# Fitting a helical minibinder to MraZ

How does a small protein cover a surface on which oily side chains lie beside charged and polar ones? Burying hydrocarbon pays, but stripping water from a polar group costs energy unless a partner is supplied. This is the problem posed by MraZ, a transcriptional regulator from Bacillota. All structures and effects described here come from computational prediction and may not reflect real binding.

Target sequence: MFMGEYHHTIDTKGRLIVPAKFREALGPKFIVTRGMDGCLFGYAVTEWELLEQKLRQLPLTKRDARAFVRFLYSAATECVVDKQGRINLPELLRQHAGLEKACVLLGVSNRIEIWDQSRWEKASAEAAENFDDIAENMLDIDF

Starting binder, 81 residues in three helices: DDEDEDEEEYKELLKALKKLAKAILKLFEKMMEKGKADEDTKIIYKAVKKLQKNADKISEDAIWDLIEIMIILRSFLEEEQ

Folding the sequences together gives this model.
């Protein structure tokens, strides 16, 4: 289980420190993929394999499940944590998330998320604003 | 009532899944219009349509993981546009 918010910088070579608390649960290698709203998702290998197993349990033909599994692995990048606790993010993933310097790493239950700081600040402000509006107008609690 | 609350949560997950599937299908249709869909893309497109149509047959235990997979799929498709 992943929790918390950590702030680090990515260097010009695409290397980013992974918080020690996340490294213990992620392991020496973990999976990074494109995430929602222009962030990156990170999974321990065991969590990634659970997603694959769940695909095979859906009411799909073996052909359909195999196509989804092939997609998942083609979308994935294996990141190796070096001796300094850093991973090297490929350029395509950095471009997807707009990672230039200041990054935020979040624990979100079964995965981590990696955000550009400015994008995270906007997403957080919008979420807070929407929550305040809903609270003022009341009666809808489906958050 | 606890049963009503659990049923309401599952209904919200089904609603989220159907909304995701609809968005994903639109992205696939745009890819096919541009001639960018390969064989696996077409197989996945049909699978997403089937899952959307039969969403109520997806167990509560599996629906969370399916939503996660569909979020990843959506993010990938949006970038490939």
């Amino acid at each position: 289980m992943f929790m918390g918010e950590y702030h680090h910088t990515i260097d010009t070579k695409g290397r980013l420190i992974v918080p020690a608390k996340f490294r213990e649960a992620l392991g020496p290698k973990f999976i990074v993929t494109r995430g929602m709203d222009g962030c990156l998702f990170g999974y321990a290998v065991t969590e990634w394999e659970l997603l694959e197993q769940k695909l095979r349990q859906l009411p799909l033909t073996k052909r359909d499940a195999r196509a989804f599994v092939r997609f998942l692995y083609s979308a994935a990048t294996e990141c190796v944590v070096d001796k300094q606790g850093r991973i090297n993010l490929p350029e395509l993933l950095r471009q997807h998330a707009g990672l230039e310097k200041a990054c935020v790493l979040l624990g979100v239950s079964n995965r981590i998320e990696i955000w550009d700081q400015s994008r995270w600040e906007k997403a957080s402000a919008e979420a807070a604003e929407n929550f305040d509006d809903i609270a003022e107008n009341m009666l809808d609690i489906d958050f | 009532d606890d049963e009503d609350e659990d049923e309401e949560e599952y209904k919200e997950l089904l609603k989220a899944l159907k909304k995701l599937a609809k968005a994903i299908l639109k992205l696939f249709e745009k890819m096919m219009e541009k001639g960018k869909a390969d064989e696996d893309t077409k197989i996945i497109y049909k699978a997403v349509k089937k899952l959307q149509k039969n969403a109520d047959k997806i167990s509560e235990d599996a629906i969370w993981d399916l939503i996660e997979i569909m979020i990843i799929l959506r993010s990938f498709l949006e970038e490939e546009q």

Each step modifies the best design so far and is compared with it. Substitutions are always in the binder, and are discarded unless described as retained.

## Step 1. Glu12 to Val, Ala23 to Arg, Ile71 to Glu

Glu12 lies near the target's like-charged Asp142, Ala23 has no steady contact, and Ile71 rests on the target's Met36 and Phe41. In the model, the combination appears detrimental to binding. Val12 and Arg23 make no steady contact, while Glu71 keeps only Met36. A carboxylate with no partner may be a poor exchange for hydrocarbon.

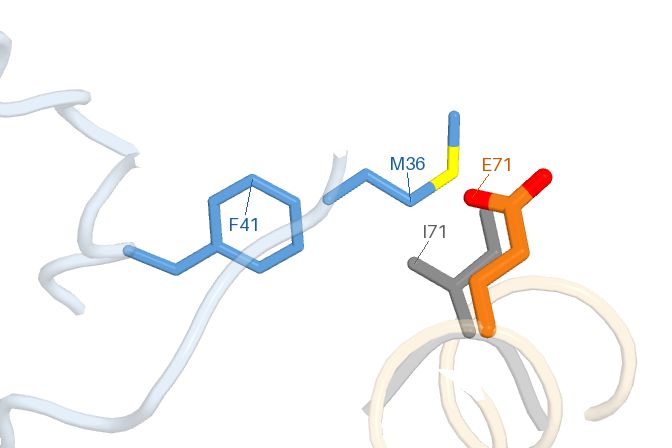
Ile71 to Glu beside the target's Met36 and Phe41, with the old side chain gray, the new one orange and target residues blue. Throughout, dashed lines are the polar contacts of just the one model drawn; the text follows the consensus of the predictions, so the two can differ.

## Step 2. Ile44 to Val, Ile71 to Glu, Glu78 to Asp

Ile44 touches the target's Ala67, Phe68 and Phe71, Ile71 meets its Met36 and Phe41, and Glu78 has no steady contact. The thing to know about this set is that it greatly weakens the predicted interaction. Val44 keeps the same neighbors, but Glu71 again loses Phe41, and the binder's Ile72 leaves the target's Phe71. Thinner hydrophobic packing may be responsible.

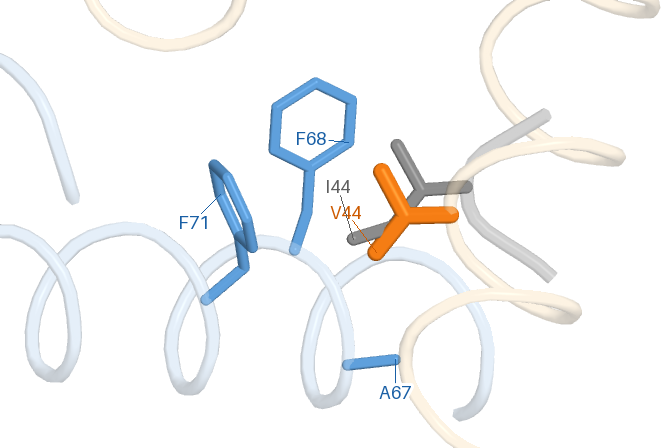
Ile44 to Val, with the target's Ala67, Phe68 and Phe71.

## Step 3. Ile72 to Val, Leu73 to Arg

Ile72 nestles among the target's Thr33, Phe41, Tyr43, Trp48 and Phe71, and Leu73 also touches Phe71. These mutations severely compromise predicted affinity. No reliable bound arrangement emerges, plausibly because one shrinks a central side chain and the other brings charge against an aromatic ring.

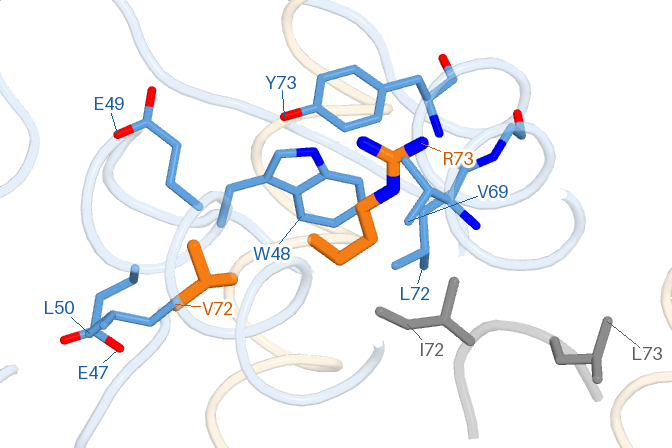
Ile72 to Val and Leu73 to Arg, laid onto the earlier pose near the target's Trp48, Leu72 and Tyr73.

## Step 4. Ile69 to Ala, Ile71 to Phe, Ile72 to Asn

Ile69 contacts the target's Leu51, Leu55, Phe68 and Leu72, while Ile71 and Ile72 share its Phe41. Replacing all three appears highly detrimental to modelled binding. The binder cannot be placed with confidence. Alanine probably leaves a cavity, and asparagine puts an amide in largely nonpolar surroundings.

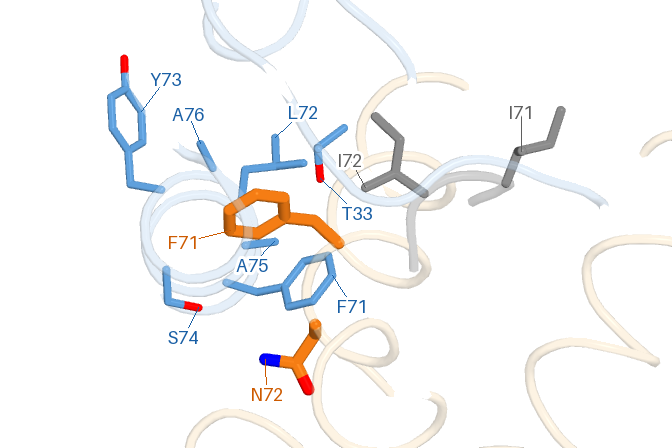
Ile71 to Phe and Ile72 to Asn, overlaid on the earlier pose with the target's Thr33, Phe71 and Leu72.

## Step 5. Ile69 to Arg, Phe76 to Asn

Ile69 occupies the target's leucine-rich patch, and Phe76 lies against its Arg34 and Phe71. This pair is expected to weaken the interaction sharply. The model finds no convincing complex, likely reflecting the cost of burying a charge, removing a ring, or both.

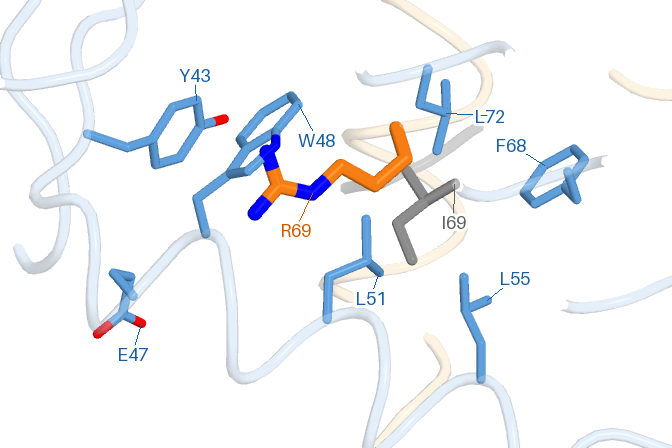
Ile69 to Arg among the target's Leu51, Leu55, Phe68 and Leu72.

## Step 6. Leu51 to Val, Leu66 to Phe

The binder's Leu51 touches the target's Leu60 and Phe68, and Leu66 touches its Leu58. The substitutions greatly compromise computed affinity. Val51 keeps its partners and Phe66 adds the target's Leu55, but the binder's Glu68 loses its hydrogen bond to the target's Asn110. Altered bulk may reseat the helices, though the contacts hardly explain so large a loss.

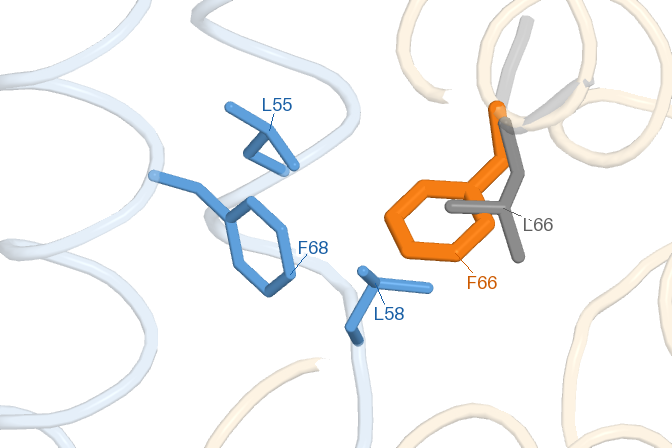
Leu66 to Phe, with the target's Leu55, Leu58 and Phe68.

## Step 7. Glu12 to Lys, Asp40 to Tyr

Glu12 sits near the target's Asp142, and Asp40 forms a salt bridge with its Arg70. The pair appears detrimental to predicted binding. Lys12 only grazes the target's Leu139. Tyr40 leans on the target's Ala67 and Arg70 and hydrogen-bonds to the backbone of its Ala67 and Phe71, which may not repay the lost ion pair.

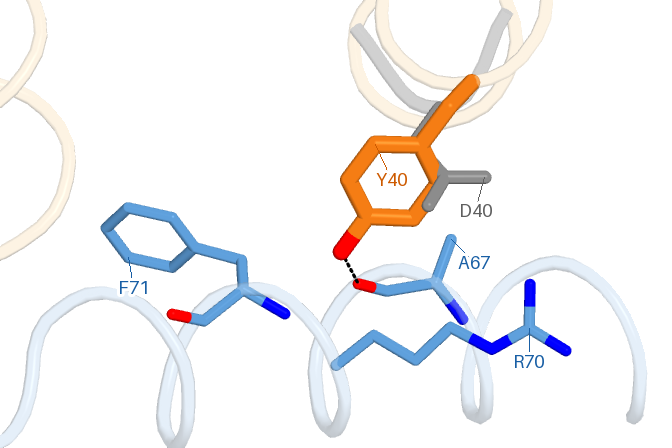
Asp40 to Tyr beside the target's Ala67, Arg70 and Phe71.

## Step 8. Lys50 to Asp, Ala62 to Arg, Phe76 to Trp

Lys50 has no steady contact, Ala62 brushes the target's Leu58, and Phe76 spans its Arg34 and Phe71. What matters about this set is that it markedly weakens the modelled interaction. Arg62 reaches the target's Gln57 and Leu58, but Asp50 approaches its Asp64 and Trp76 loses Arg34. Repulsion and a poorly fitting ring could both contribute.

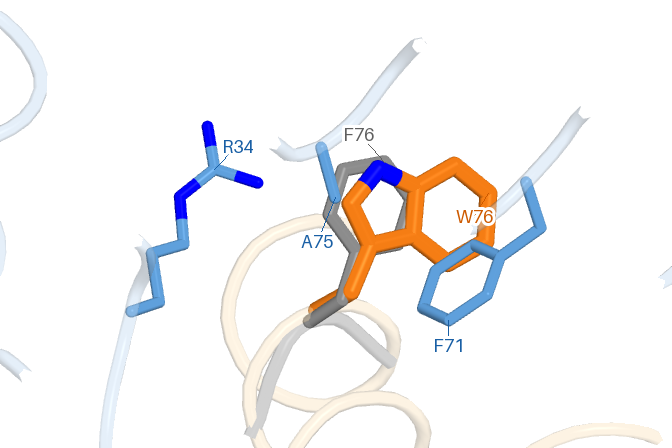
Phe76 to Trp, with the target's Arg34, Phe71 and Ala75.

## Step 9. Glu60 to Lys, Glu68 to Gln, Ile71 to Glu

Glu60, in a loop, has no steady contact. Glu68 hydrogen-bonds to the target's Tyr43 and Asn110, touches its Leu51 and pairs with its Arg111, while Ile71 covers its Met36 and Phe41. These mutations boost predicted affinity, and all three are retained.

Lys60 makes no steady contact either. Gln68 hydrogen-bonds to Tyr43, Asn110 and Arg111, and Glu71 takes over the salt bridge while touching both Met36 and Phe41. Glu71 formed no such bridge in steps 1 and 2, so neutralizing position 68 may free Arg111 for it. No variant isolates that effect.

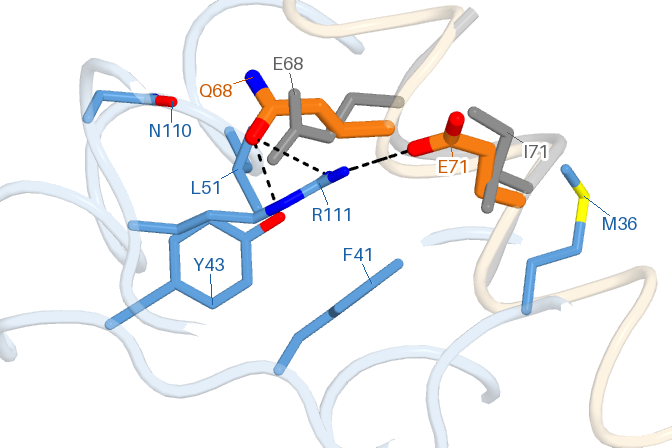
Glu68 to Gln and Ile71 to Glu, with the target's Met36, Phe41, Tyr43, Asn110 and Arg111.

## Step 10. Leu20 to Val, Glu71 to Lys

Leu20 skims the target's Met36, and Glu71 pairs with its Arg111. The change appears strongly detrimental to computed binding. Val20 loses contact, and Lys71 sets a positive charge beside Arg111, while the binder's Gln68 parts from the target's Tyr43. New bonds from Lys71 to the target's Asp142 and Phe143 backbone apparently cannot compensate.

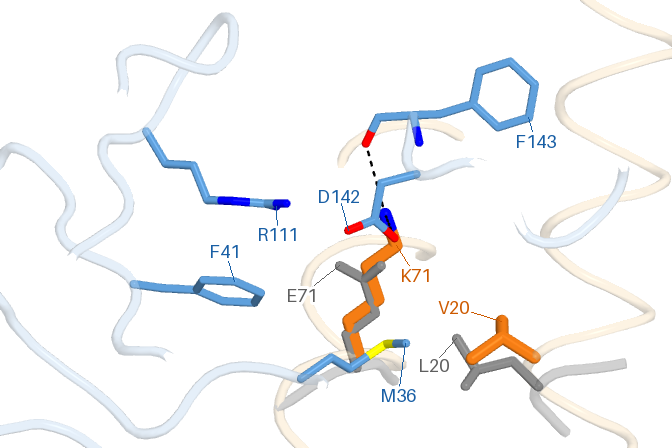
Glu71 to Lys and Leu20 to Val, with the target's Met36, Arg111, Asp142 and Phe143.

## Step 11. Gln68 to Trp, Leu73 to Phe

Gln68 bonds to the target's Tyr43, Asn110 and Arg111, and Leu73 now touches its Phe68 and Phe71. The point about these larger rings is that they weaken the predicted interaction. The binder shifts, and Phe73 keeps only Phe71. Trp68 spreads across the target's strands and bonds to its Arg34 backbone, but giving up glutamine's network probably costs more.

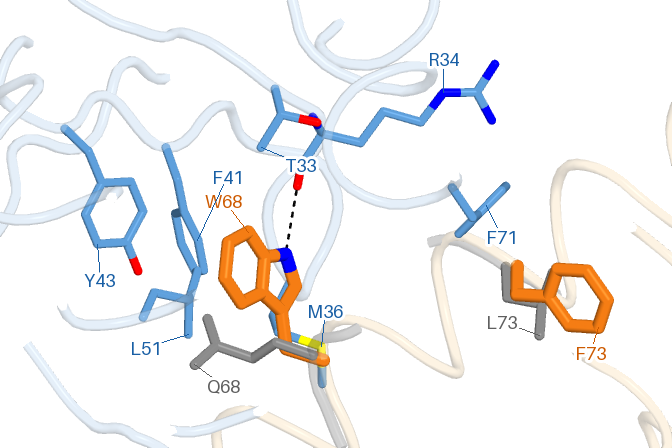
Gln68 to Trp and Leu73 to Phe, with the old binder laid onto the new pose near the target's Arg34, Tyr43 and Phe71.

## Step 12. Ile43 to Lys, Ile69 to Leu, Phe76 to Asp

Ile43 lies on the target's Arg63, Asp64 and Ala67, Ile69 in its leucine patch, and Phe76 on its Arg34, Phe71 and Ala75. The mutations are predicted to compromise affinity heavily. No dependable pose results. Charging two packing positions seems a likelier cause than the conservative leucine.

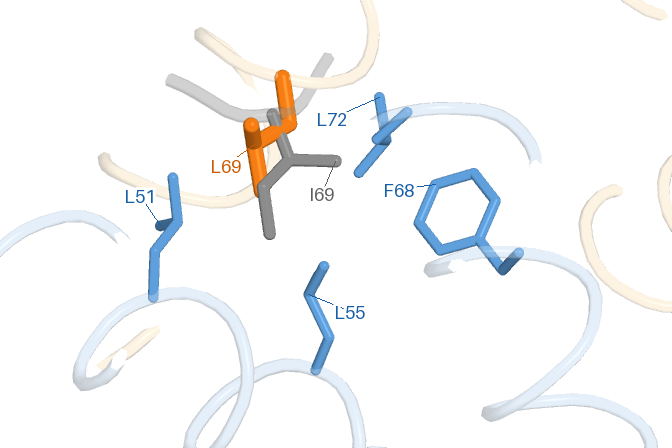
Ile69 to Leu among the target's Leu51, Leu55, Phe68 and Leu72.

## Step 13. Trp64 to Phe, Arg74 to Tyr

Trp64 hydrogen-bonds to the target's Asn110, and Arg74 rests on its Met36. The pair appears beneficial to modelled binding, and both are retained. Phe64 now lies against Asn110 and Tyr74 against Met36, which the binder's Leu20 also engages more fully. The binder's Ser75 trades a bond to the target's Arg34 backbone for bonds to its Gly35 and Met36 backbone. Snugger packing around the methionine may explain the gain.

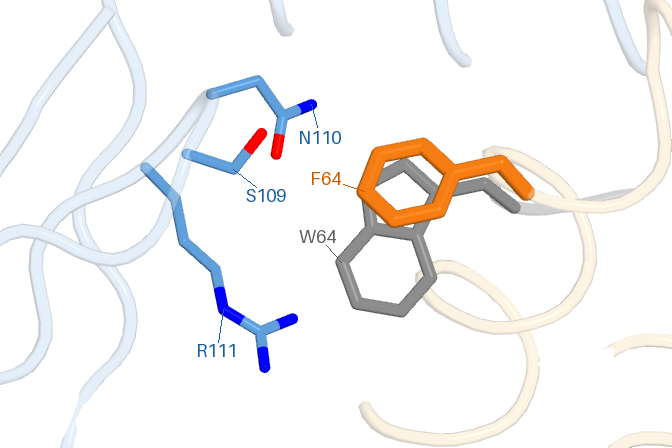
Trp64 to Phe beside the target's Ser109, Asn110 and Arg111.

## Step 14. Leu66 to Glu, Ile69 to Glu, Glu79 to Leu

Leu66 touches the target's Leu58, Ile69 fills the adjoining patch, and Glu79 lies on its Arg34 and hydrogen-bonds to its His96. The essential prediction is a much weaker interaction. The binder's placement becomes uncertain, probably because carboxylates now face leucines while a polar contact is removed.

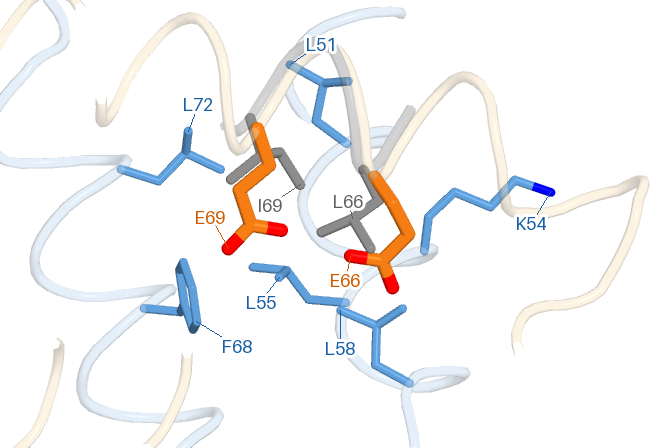
Ile69 to Glu and Leu66 to Glu, set on the earlier pose with the target's Leu51, Leu55, Leu58 and Phe68.

## Step 15. Gln68 to Arg, Leu73 to Lys

Gln68 bonds to the target's Tyr43, Asn110 and Arg111, and Leu73 covers its Phe68 and Phe71. These mutations badly compromise expected affinity, leaving no trustworthy pose. Arg68 may repel Arg111, and Lys73 would press charge against aromatic rings.

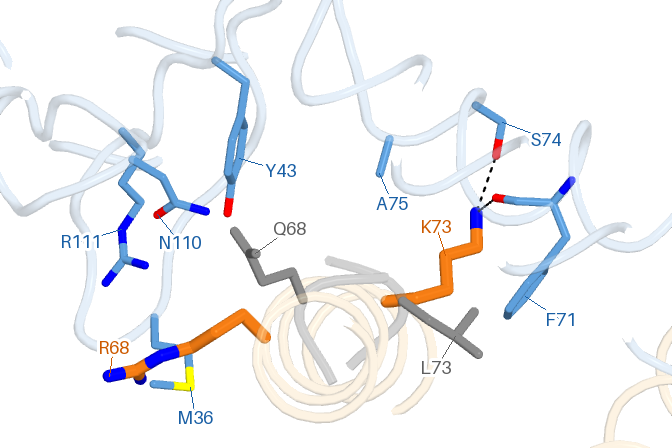
Gln68 to Arg and Leu73 to Lys, with the target's Tyr43, Phe71, Asn110 and Arg111.

## Step 16. Lys19 to Arg, Ser75 to Gly

Lys19 has no steady contact, while Ser75 touches the target's Arg34 and bonds to its Gly35 and Met36 backbone. The pair appears inconsequential for predicted binding and is not retained. Arg19 stays clear and Gly75 makes only glancing contact. The serine's bonds may be dispensable, or offset by a new one from the binder's Glu78 to the target's Asp37 backbone.

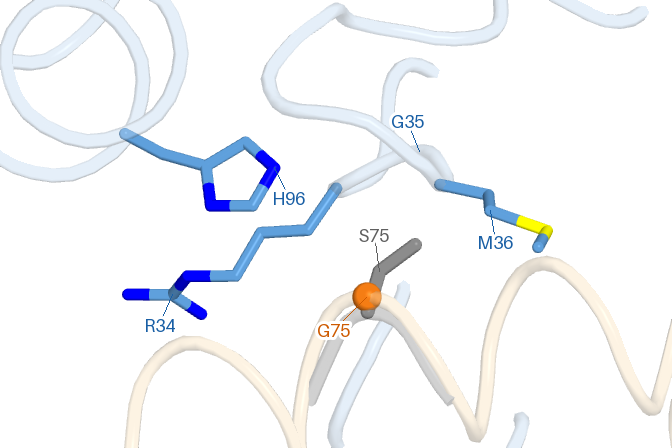
Ser75 to Gly, with the target's Arg34, Gly35, Met36 and His96.

## Step 17. Leu51 to Phe, Glu71 to Lys, Ser75 to Asp

The binder's Leu51 now meets the target's Leu58, Pro59 and Leu60, Glu71 pairs with its Arg111, and Ser75 sits against its backbone. The thing to know about this trio is that it drastically weakens the computed interaction. No credible complex forms. Lys71 again threatens repulsion, and Phe51 and Asp75 may crowd their neighbors.

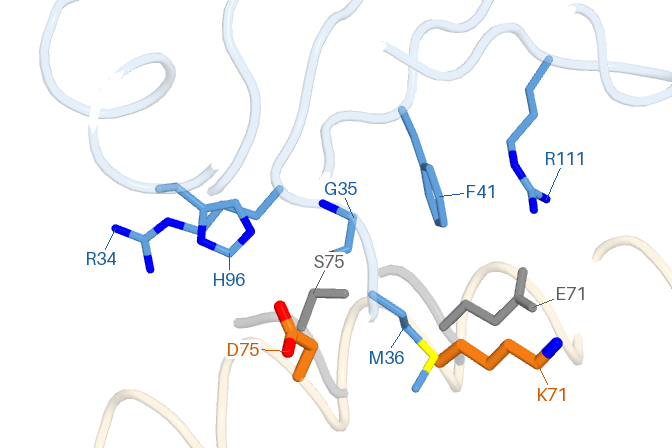
Ser75 to Asp and Glu71 to Lys, with the target's Arg34, Gly35, Met36 and Arg111.

## What the target asks of a binder

The best design overall comes from step 13 and carries Lys60, Phe64, Gln68, Glu71 and Tyr74. Its interface is confidently modelled, and it is predicted to bind far better than the start.

Final sequence: DDEDEDEEEYKELLKALKKLAKAILKLFEKMMEKGKADEDTKIIYKAVKKLQKNADKISKDAIFDLIQIMEILYSFLEEEQ

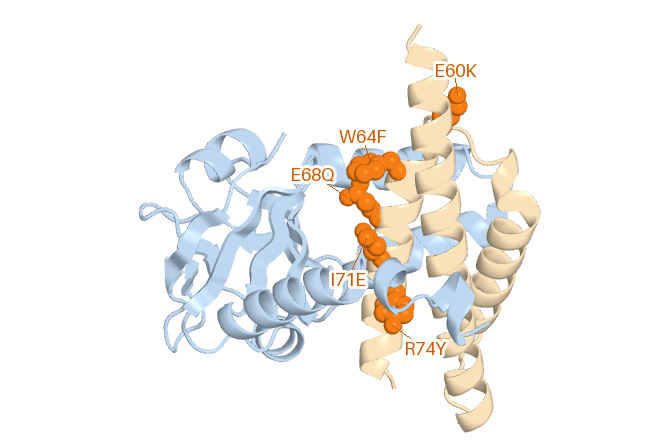
The final complex, with the target pale blue, the binder pale orange and side chains that differ from the start as orange spheres.

The predictions favor a hydrophobic center built from the binder's Ile69, Ile72, Leu73 and Phe76, flanked by Ile43, Ile44, Leu51 and Leu66. These cover the target's leucines and aromatic rings. Every variant that resized them or made them polar fared worse, although always with several substitutions at once.

Around that center, the model favors a neutral amide at binder position 68 together with a carboxylate at 71, both serving the target's Arg111. It also favors Asp40 opposite the target's Arg70, and aromatic rings at 64 and 74 against its Asn110 and Met36. Binder position 75 seems to suit a small residue. The predictions argue against charge in the hydrophobic center, positive side chains beside the target's Arg111, an acid facing its Asp64, and bulk that displaces a polar network.